Stepwise mutation of a minibinder against a Providencia helix-turn-helix protein

The starting design is a 94-residue minibinder that rests its third and fourth helices, and the loop between them, against a DNA-binding helix-turn-helix protein from Providencia.

Target sequence, possibly one domain of the protein: MEYRSMSSDVLVTTLIGNKIKGLRRDAGYTAVEFAQLIGCKSAQQLYRYERGINKIDIDTLVSALKILRVDIKEFFNEVMWEIQ

Starting binder sequence: QLLDLIKGLSPKGRRLFNKLLRLQKKLIEKNGLSGEEARIAFREMVKRAAKNDKLLAAMEAETGEEVTEEELEEEAEVIAKKSLKAAKAAIAAQ

Backbone model:
Amino acid sequence: MEYRSMSSDVLVTTLIGNKIKGLRRDAGYTAVEFAQLIGCKSAQQLYRYERGINKIDIDTLVSALKILRVDIKEFFNEVMWEIQ
Amino acid sequence: QLLDLIKGLSPKGRRLFNKLLRLQKKLIEKNGLSGEEARIAFREMVKRAAKNDKLLAAMEAETGEEVTEEELEEEAEVIAKKSLKAAKAAIAAQ
């Protein structure tokens, strides 16, 4: 369950990372496998994205969603819904 | 051979594998796996754990950054569940 009371800046970065983590794990990718597939340098770089410590760049996000076979419009609809 | 893959695990890979054994036991009981499903799931688990160990070691050597024990433990569940799914798919394809 995601919280709706987080601040907008931290909320968006954290929500995107948390959703990617959930989608990755549900698809059955370990962090190291997924990092390799989407072009991250390390599993640690991916973990930092997933925890919202680092802001994910658009190219990496698009790559991640393509590997996960997730519609980018639906992904962002859910993210934006949760911050309102 | 599966034994060779198990013997080749790094110390970190062995800790992951030990957690995988515990998770697999729980998943077999929870899902009521047949003996054949369990054997296939174990084979898939060993292959995936060994692949993960090699990829992780290579990334850690290249970057100098190591995953924490907590992060490694979280990946055990992903491997165990994927291995179970693969076993069920293999049986269904017979």
């Amino acid at each position: 369950m995601e919280y709706r009371s987080m601040s907008s800046d931290v909320l968006v970065t954290t929500l995107i990372g948390n959703k990617i983590k959930g989608l990755r794990r549900d698809a059955g990718y370990t962090a190291v496998e997924f990092a390799q597939l989407i072009g991250c340098k390390s599993a640690q770089q991916l973990y930092r994205y997933e925890r919202g410590i680092n802001k994910i760049d658009i190219d990496t996000l698009v790559s991640a969603l393509k590997i996960l076979r997730v519609d980018i419009k639906e992904f962002f609809n859910e993210v934006m819904w949760e911050i309102q | 051979q599966l034994l060779d893959l198990i013997k080749g695990l790094s110390p970190k890979g062995r800790r992951l594998f030990n957690k995988l054994l515990r998770l697999q036991k729980k998943l077999i009981e929870k899902n009521g796996l047949s003996g054949e499903e369990a054997r296939i799931a174990f084979r898939e688990m060993v292959k995936r754990a060994a692949k993960n160990d090699k990829l992780l070691a290579a990334m850690e050597a290249e970057t100098g950054e190591e995953v924490t024990e907590e992060e490694l433990e979280e990946e055990a569940e992903v491997i165990a569940k994927k291995s179970l799914k693969a076993a069920k798919a293999a049986i269904a394809a017979q």

Binder helix 3 lays Leu55 and Met59 over target Val32, while the loop runs past target Ser42, Gln44 and Tyr47. Helix 4 sets Val78 and Ile79 against target Thr30 and pairs its glutamates with target Lys21, Arg24, Arg25 and Arg51.

All structures and binding changes here are computed, not measured. Each step mutates the reference, meaning the best binder so far, and is compared with it.

Step 1. Due to Val67→Leu, the predicted interaction is greatly reinforced. Valine in this binder loop touches only target Tyr47, whereas leucine, a carbon longer, also reaches Ala43 and Gln44. The extra reach probably seats the loop more snugly on the target helix. Elsewhere, binder Lys51 gains a salt bridge to target Glu33, and binder Glu71 loses its hydrogen bond to target Gln44. This variant becomes the reference.

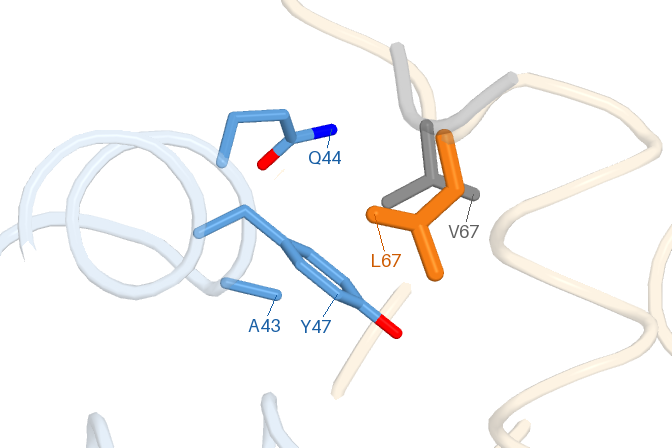
Val67→Leu, with the old side chain in gray, the new one in orange, and target Ala43, Gln44 and Tyr47 in blue. Dashes in these pictures mark polar contacts in a single prediction; the text follows the consensus of the predictions, so the two can differ.

Step 2. Engagement of the target by the Leu55→Ile variant is predicted to wane. This helix 3 residue keeps target Val32 but trades Glu33 for Gln36, and the salt bridge from binder Lys51 to target Glu33 disappears. Branching closer to the backbone may fit this patch less well. Leu55 stays.

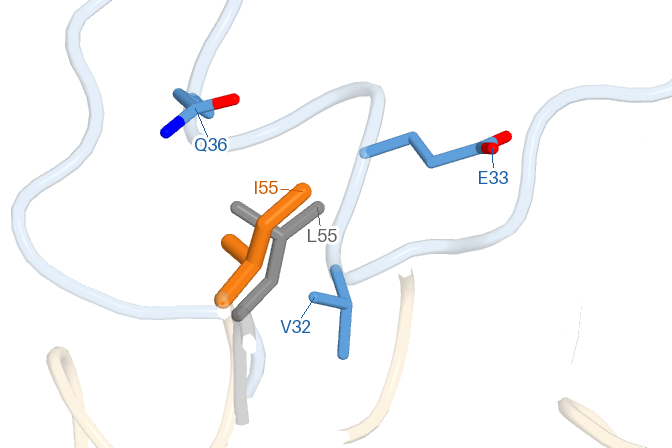
Leu55→Ile beside target Val32, Glu33 and Gln36.

Step 3. The model's output for Arg48→Gln is essentially unaltered binding. Binder Arg48, in helix 3, has no lasting contact with the target, and glutamine only grazes target Glu33. Binder Lys51 and Lys82 pick up contacts with that same glutamate, to no evident benefit. The mutation is not kept.

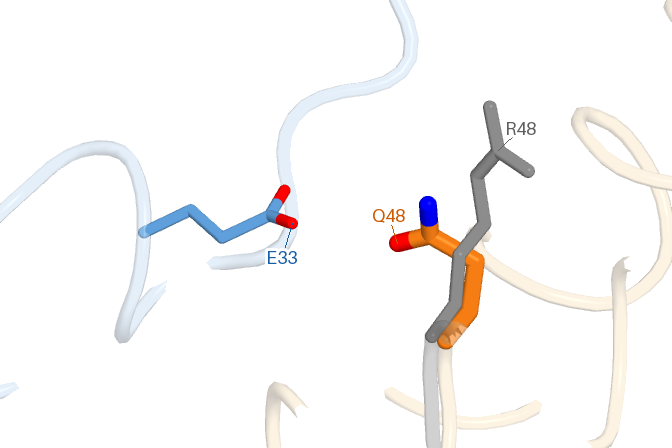
Binder Arg48→Gln with target Glu33.

Step 4. Against the reference, Glu75→Asn is predicted to bind worse. The helix 4 glutamate forms a salt bridge with target Arg24 and hydrogen bonds with target Tyr47 and the Ala31 backbone. The shorter, neutral asparagine merely rests on target Thr30. Binder Glu74 gains salt bridges to target Arg24 and Arg25, apparently too little compensation, and the reference stands.

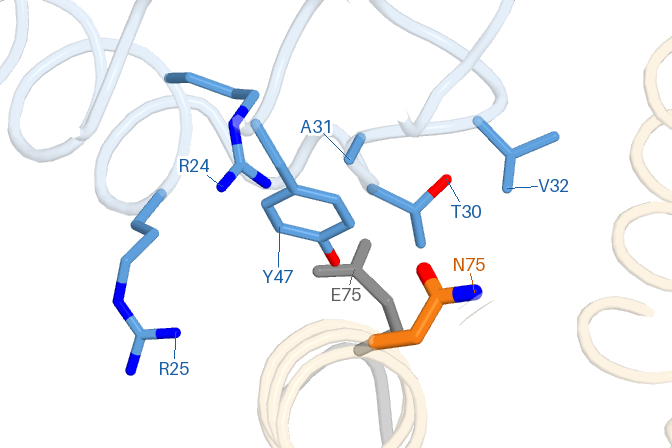
Glu75→Asn among target Arg24, Thr30, Ala31 and Tyr47.

Step 5. Due to Phe17→Met, the modelled interaction is undermined. Neither side chain at this helix 2 position makes a stable contact with the target, and the only loss is the packing of binder Asn52 against target Thr30. The contacts explain little, though the ring may support the binder's own fold. Phe17 is retained.

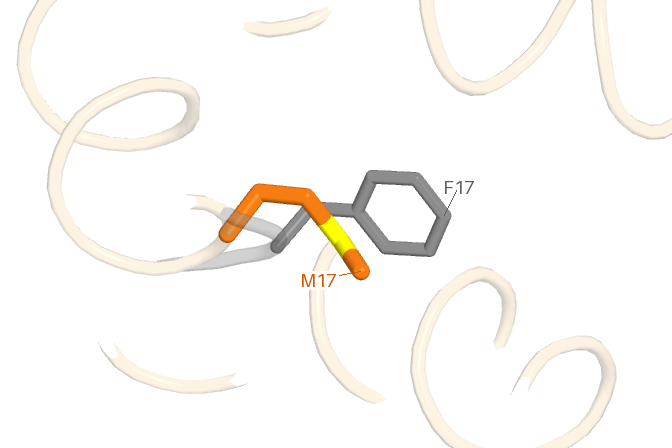
Phe17→Met, with no target residue near enough to be drawn.

Step 6. Predicted engagement by the Leu56→Ile variant persists nearly unchanged. Both isomers lean on target Val32 from helix 3, so either seems to supply enough nonpolar surface. Binder Lys82 gains a hydrogen bond to the backbone of target Ala27, while helix 4 loses some packing against target Tyr47 and Arg51. The reference keeps Leu56.

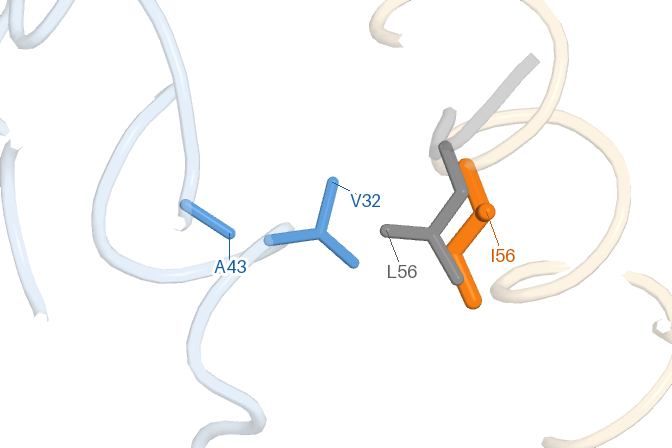
Leu56→Ile near target Val32 and Ala43.

Step 7. For Glu75→Ile, the model gives improved binding. Isoleucine gives up the glutamate's polar links to target Arg24, Ala31 and Tyr47 and lies against Thr30 and Val32. Binder Glu74 shifts its salt bridging from target Lys21 to Arg24 and Arg25. Those arginine pairings also appear with asparagine in step 4, so the nonpolar contact with target Val32 is the likelier source of the gain. Ile75 joins Leu67 in the reference.

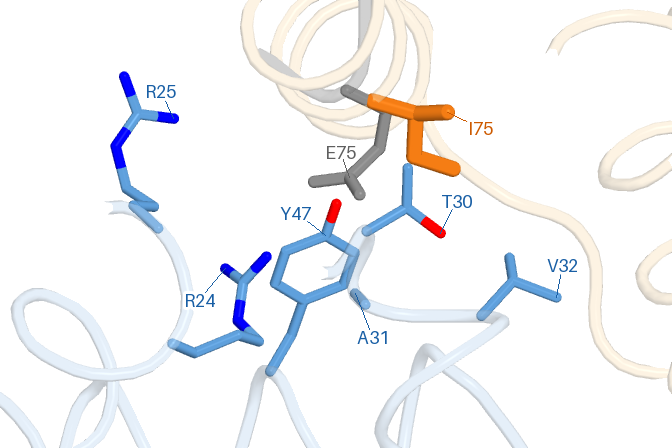
Glu75→Ile among target Arg24, Thr30, Ala31, Val32 and Tyr47.

Step 8. Leu67→Tyr, compared with the reference, is computed to bind far worse. The ring still meets target Ala43 and Gln44 but loses Tyr47, and binder Thr63 and Glu65 lose their respective contacts with target Lys41 and Ser42. Tyrosine may be too bulky for a loop position where valine seems too short. Leu67 stays.

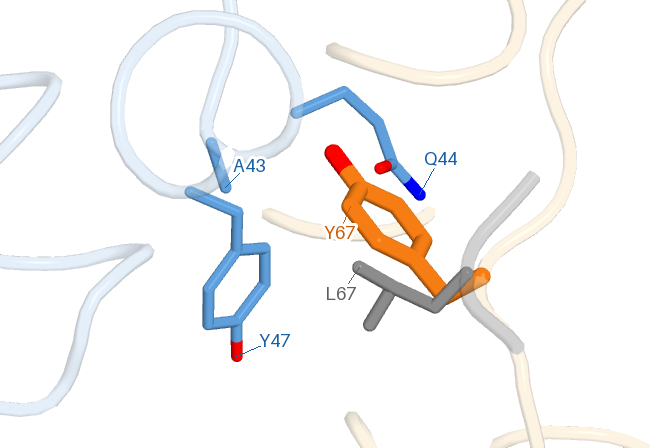
Leu67→Tyr beside target Ala43, Gln44 and Tyr47.

Step 9. Due to Lys81→Trp, the predicted interaction is severely undermined. The helix 4 lysine sits near target Arg25, so removing its positive charge might seem helpful. Tryptophan, however, finds no steady partner, and binder Met59 loses contact with target Val32. These changes do not account for so large a drop. Lys81 remains.

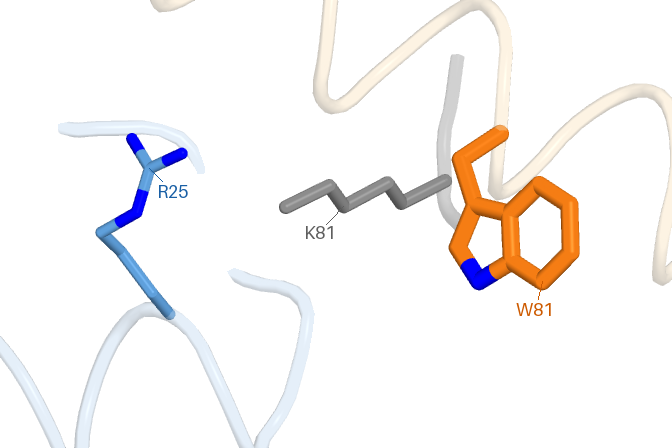
Lys81→Trp with target Arg25.

Step 10. Engagement by the Asn52→Tyr variant wanes in the prediction. Like asparagine, tyrosine hydrogen-bonds from helix 3 to target Thr30 and Glu33, and it also reaches Val32. Binder Leu56 and Met59 both lose that valine, however, suggesting that the ring displaces its neighbours. New contacts from binder Met59 and Lys82 do not make up the difference, and Asn52 is kept.

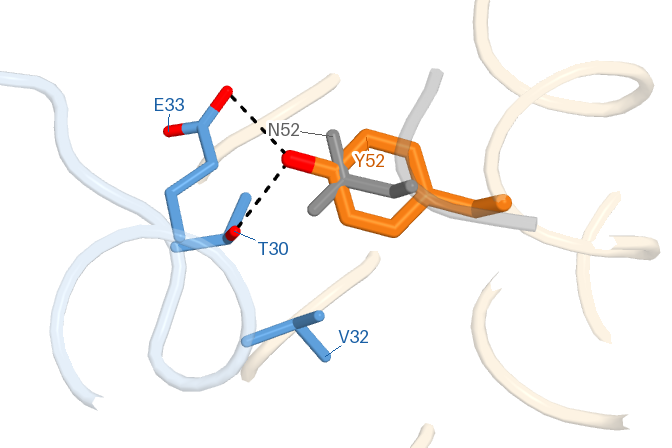
Asn52→Tyr beside target Thr30, Val32 and Glu33.

Step 11. The model's output for Glu74→Arg is sharply impaired binding. In the reference, this helix 4 glutamate pairs with target Arg24 and Arg25, hydrogen-bonds to Tyr47 and lies against Lys21. The variant cannot be placed reliably, so its contacts are unknown, but a positive charge would probably be repelled by this basic patch. Glu74 stays.

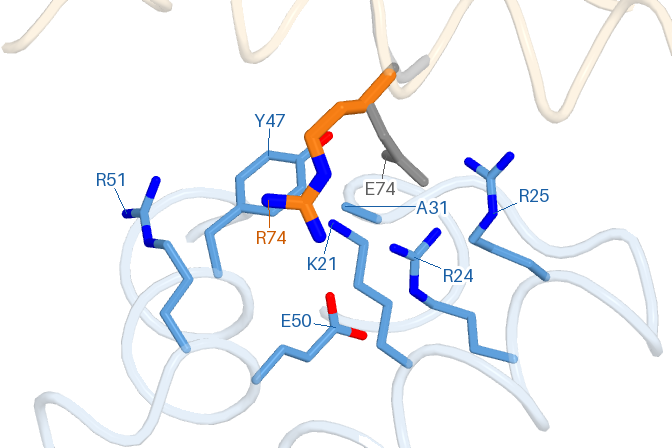
Glu74→Arg laid onto the reference pose, with target Lys21, Arg24, Arg25 and Tyr47.

Step 12. Against the reference, Glu71→Ile is predicted to bind far worse. Binder Glu71, in helix 4, forms a salt bridge with target Arg51 and holds target Tyr47 through packing and a backbone hydrogen bond. No trustworthy arrangement emerges for the variant. Isoleucine cannot pair with arginine, which plausibly contributes, and the mutation is dropped.

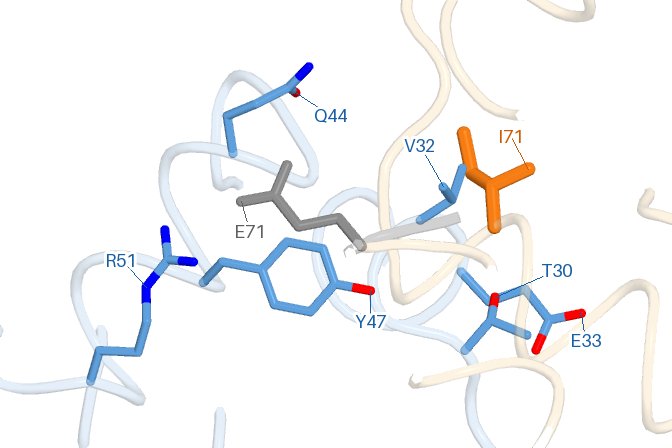
Glu71→Ile laid onto the reference pose, with target Gln44, Tyr47 and Arg51.

Step 13. Due to Ile75→Leu, the computed interaction is undermined. Leucine touches the same target residues, Thr30 and Val32, yet the binder loop loses its hydrogen bonds to target Ser42 and Gln44. Shape seems to matter here as well as hydrophobicity, perhaps because moving the branch point nudges the binder's seating. Ile75 is retained.

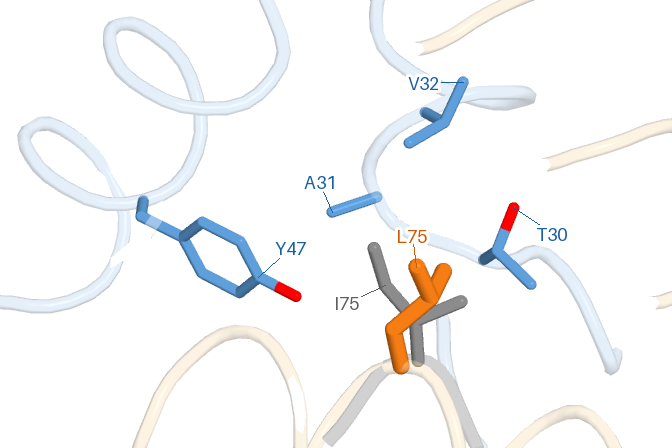
Ile75→Leu among target Thr30, Ala31, Val32 and Tyr47.

Step 14. Engagement by the Met59→Ile variant is predicted to wane steeply. Methionine extends from helix 3 across target Val32, Ala35, Gln36 and Ser42, while the variant has no dependable placement. A shorter, branched side chain probably cannot span this surface as flexible methionine does. The reference keeps Met59.

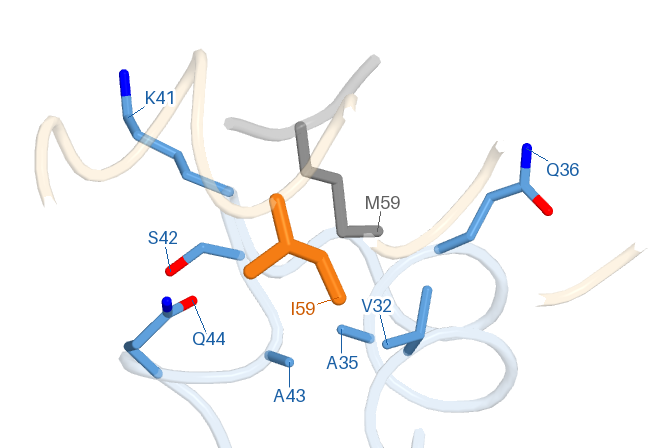
Met59→Ile laid onto the reference pose, with target Val32, Ala35, Gln36 and Ser42.

Step 15. For Leu56→Phe, the model gives about the same binding. The ring takes over leucine's contact with target Val32 and adds no other partner. Binder Leu67 loses its packing against target Gln44 and Tyr47 at no clear cost, a caution against reading too much into any one contact. The reference is unchanged.

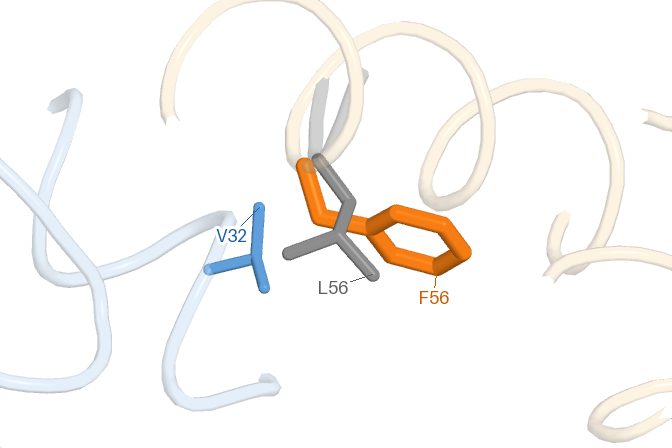
Leu56→Phe beside target Val32.

Step 16. Leu56→Tyr and the reference are roughly equivalent in predicted binding. Tyrosine behaves like phenylalanine, touching target Val32 while binder Leu67 loses the same contacts. Its hydroxyl finds no hydrogen bond on the target, so the position appears to have room for bulk without rewarding it. Leu56 stays.

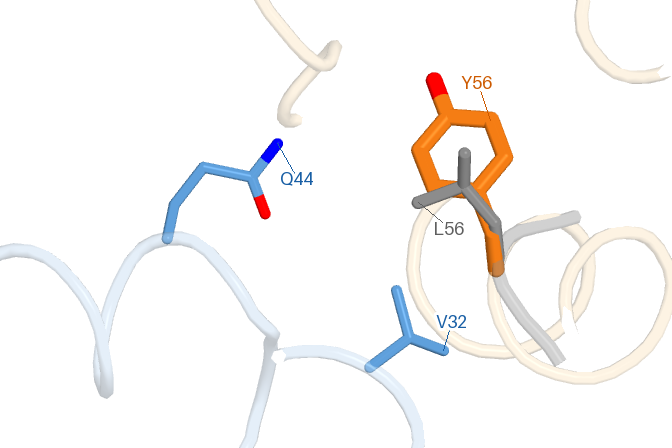
Leu56→Tyr near target Val32 and Gln44.

Step 17. Due to Glu74→Ser, the modelled interaction is heavily undermined. Serine has neither the charge nor the length to bridge target Arg24 and Arg25, and the variant's position on the target is uncertain. Since a small neutral residue also fares badly, repulsion is unlikely to be the whole story in step 11, and the glutamate's own interactions seem to be needed. Glu74 is kept.

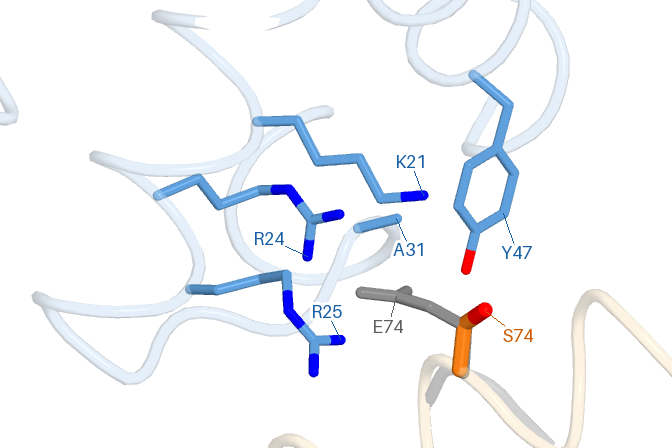
Glu74→Ser laid onto the reference pose, with target Lys21, Arg24, Arg25 and Tyr47.

Step 18. Predicted engagement by the Asn52→Leu variant falls sharply. Leucine touches target Thr30, Val32 and Glu33 but cannot make asparagine's hydrogen bonds, and binder Leu55, Met59 and Glu65 also shed contacts. Tyrosine keeps those bonds and costs less, which suggests that both polarity and compact size count here. Asn52 remains.

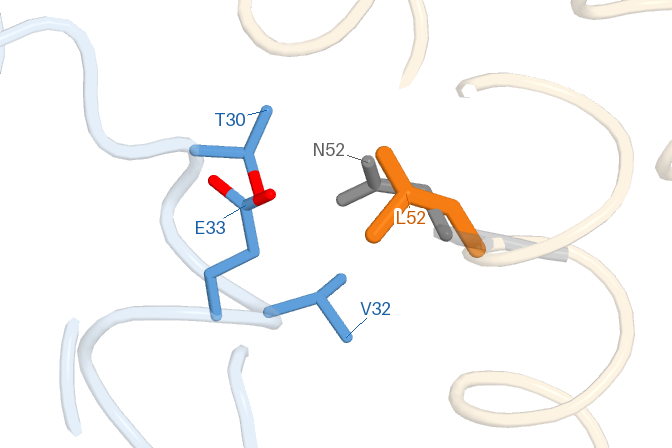
Asn52→Leu beside target Thr30, Val32 and Glu33.

The best design overall is Val67→Leu/Glu75→Ile, which has a confidently modelled interface and is predicted to bind far better than the start.

Final binder sequence: QLLDLIKGLSPKGRRLFNKLLRLQKKLIEKNGLSGEEARIAFREMVKRAAKNDKLLAAMEAETGEELTEEELEEIAEVIAKKSLKAAKAAIAAQ

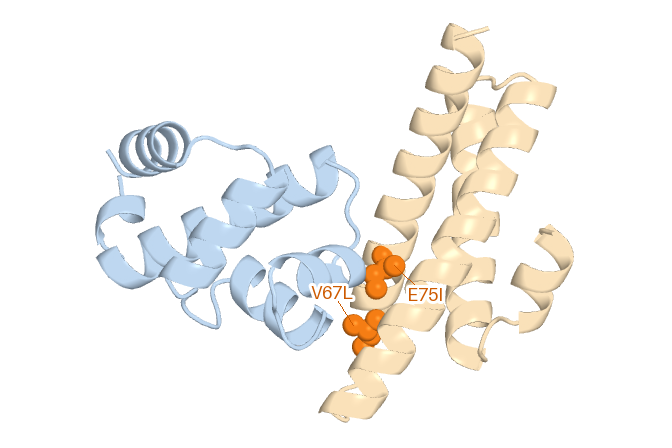
The whole final complex, with the target in pale blue, the binder in pale orange, and binder Leu67 and Ile75 as orange spheres.

The predictions favor a binder that offers acidic side chains to the target's basic residues and well-fitted nonpolar ones to the surface around target Thr30, Val32 and Tyr47. Binder Glu74, facing target Arg24 and Arg25, and binder Glu71, facing target Arg51, appear to carry the charged side. For packing, the preferred binder residues are leucine at 55 and 67, flexible methionine at 59 and isoleucine at 75. Binder position 52 does best with compact, polar asparagine bonded to target Thr30 and Glu33, while position 56 accepts aliphatic and aromatic residues alike.

In the binder, the predictions disfavor removing the acids at 71 and 74, placing large rings at 52, 67 or 81, and giving up the hydrogen bonds at 52. They also warn against treating leucine and isoleucine as interchangeable at 55 and 75, or assuming that a residue away from the target, such as Phe17, is free to change.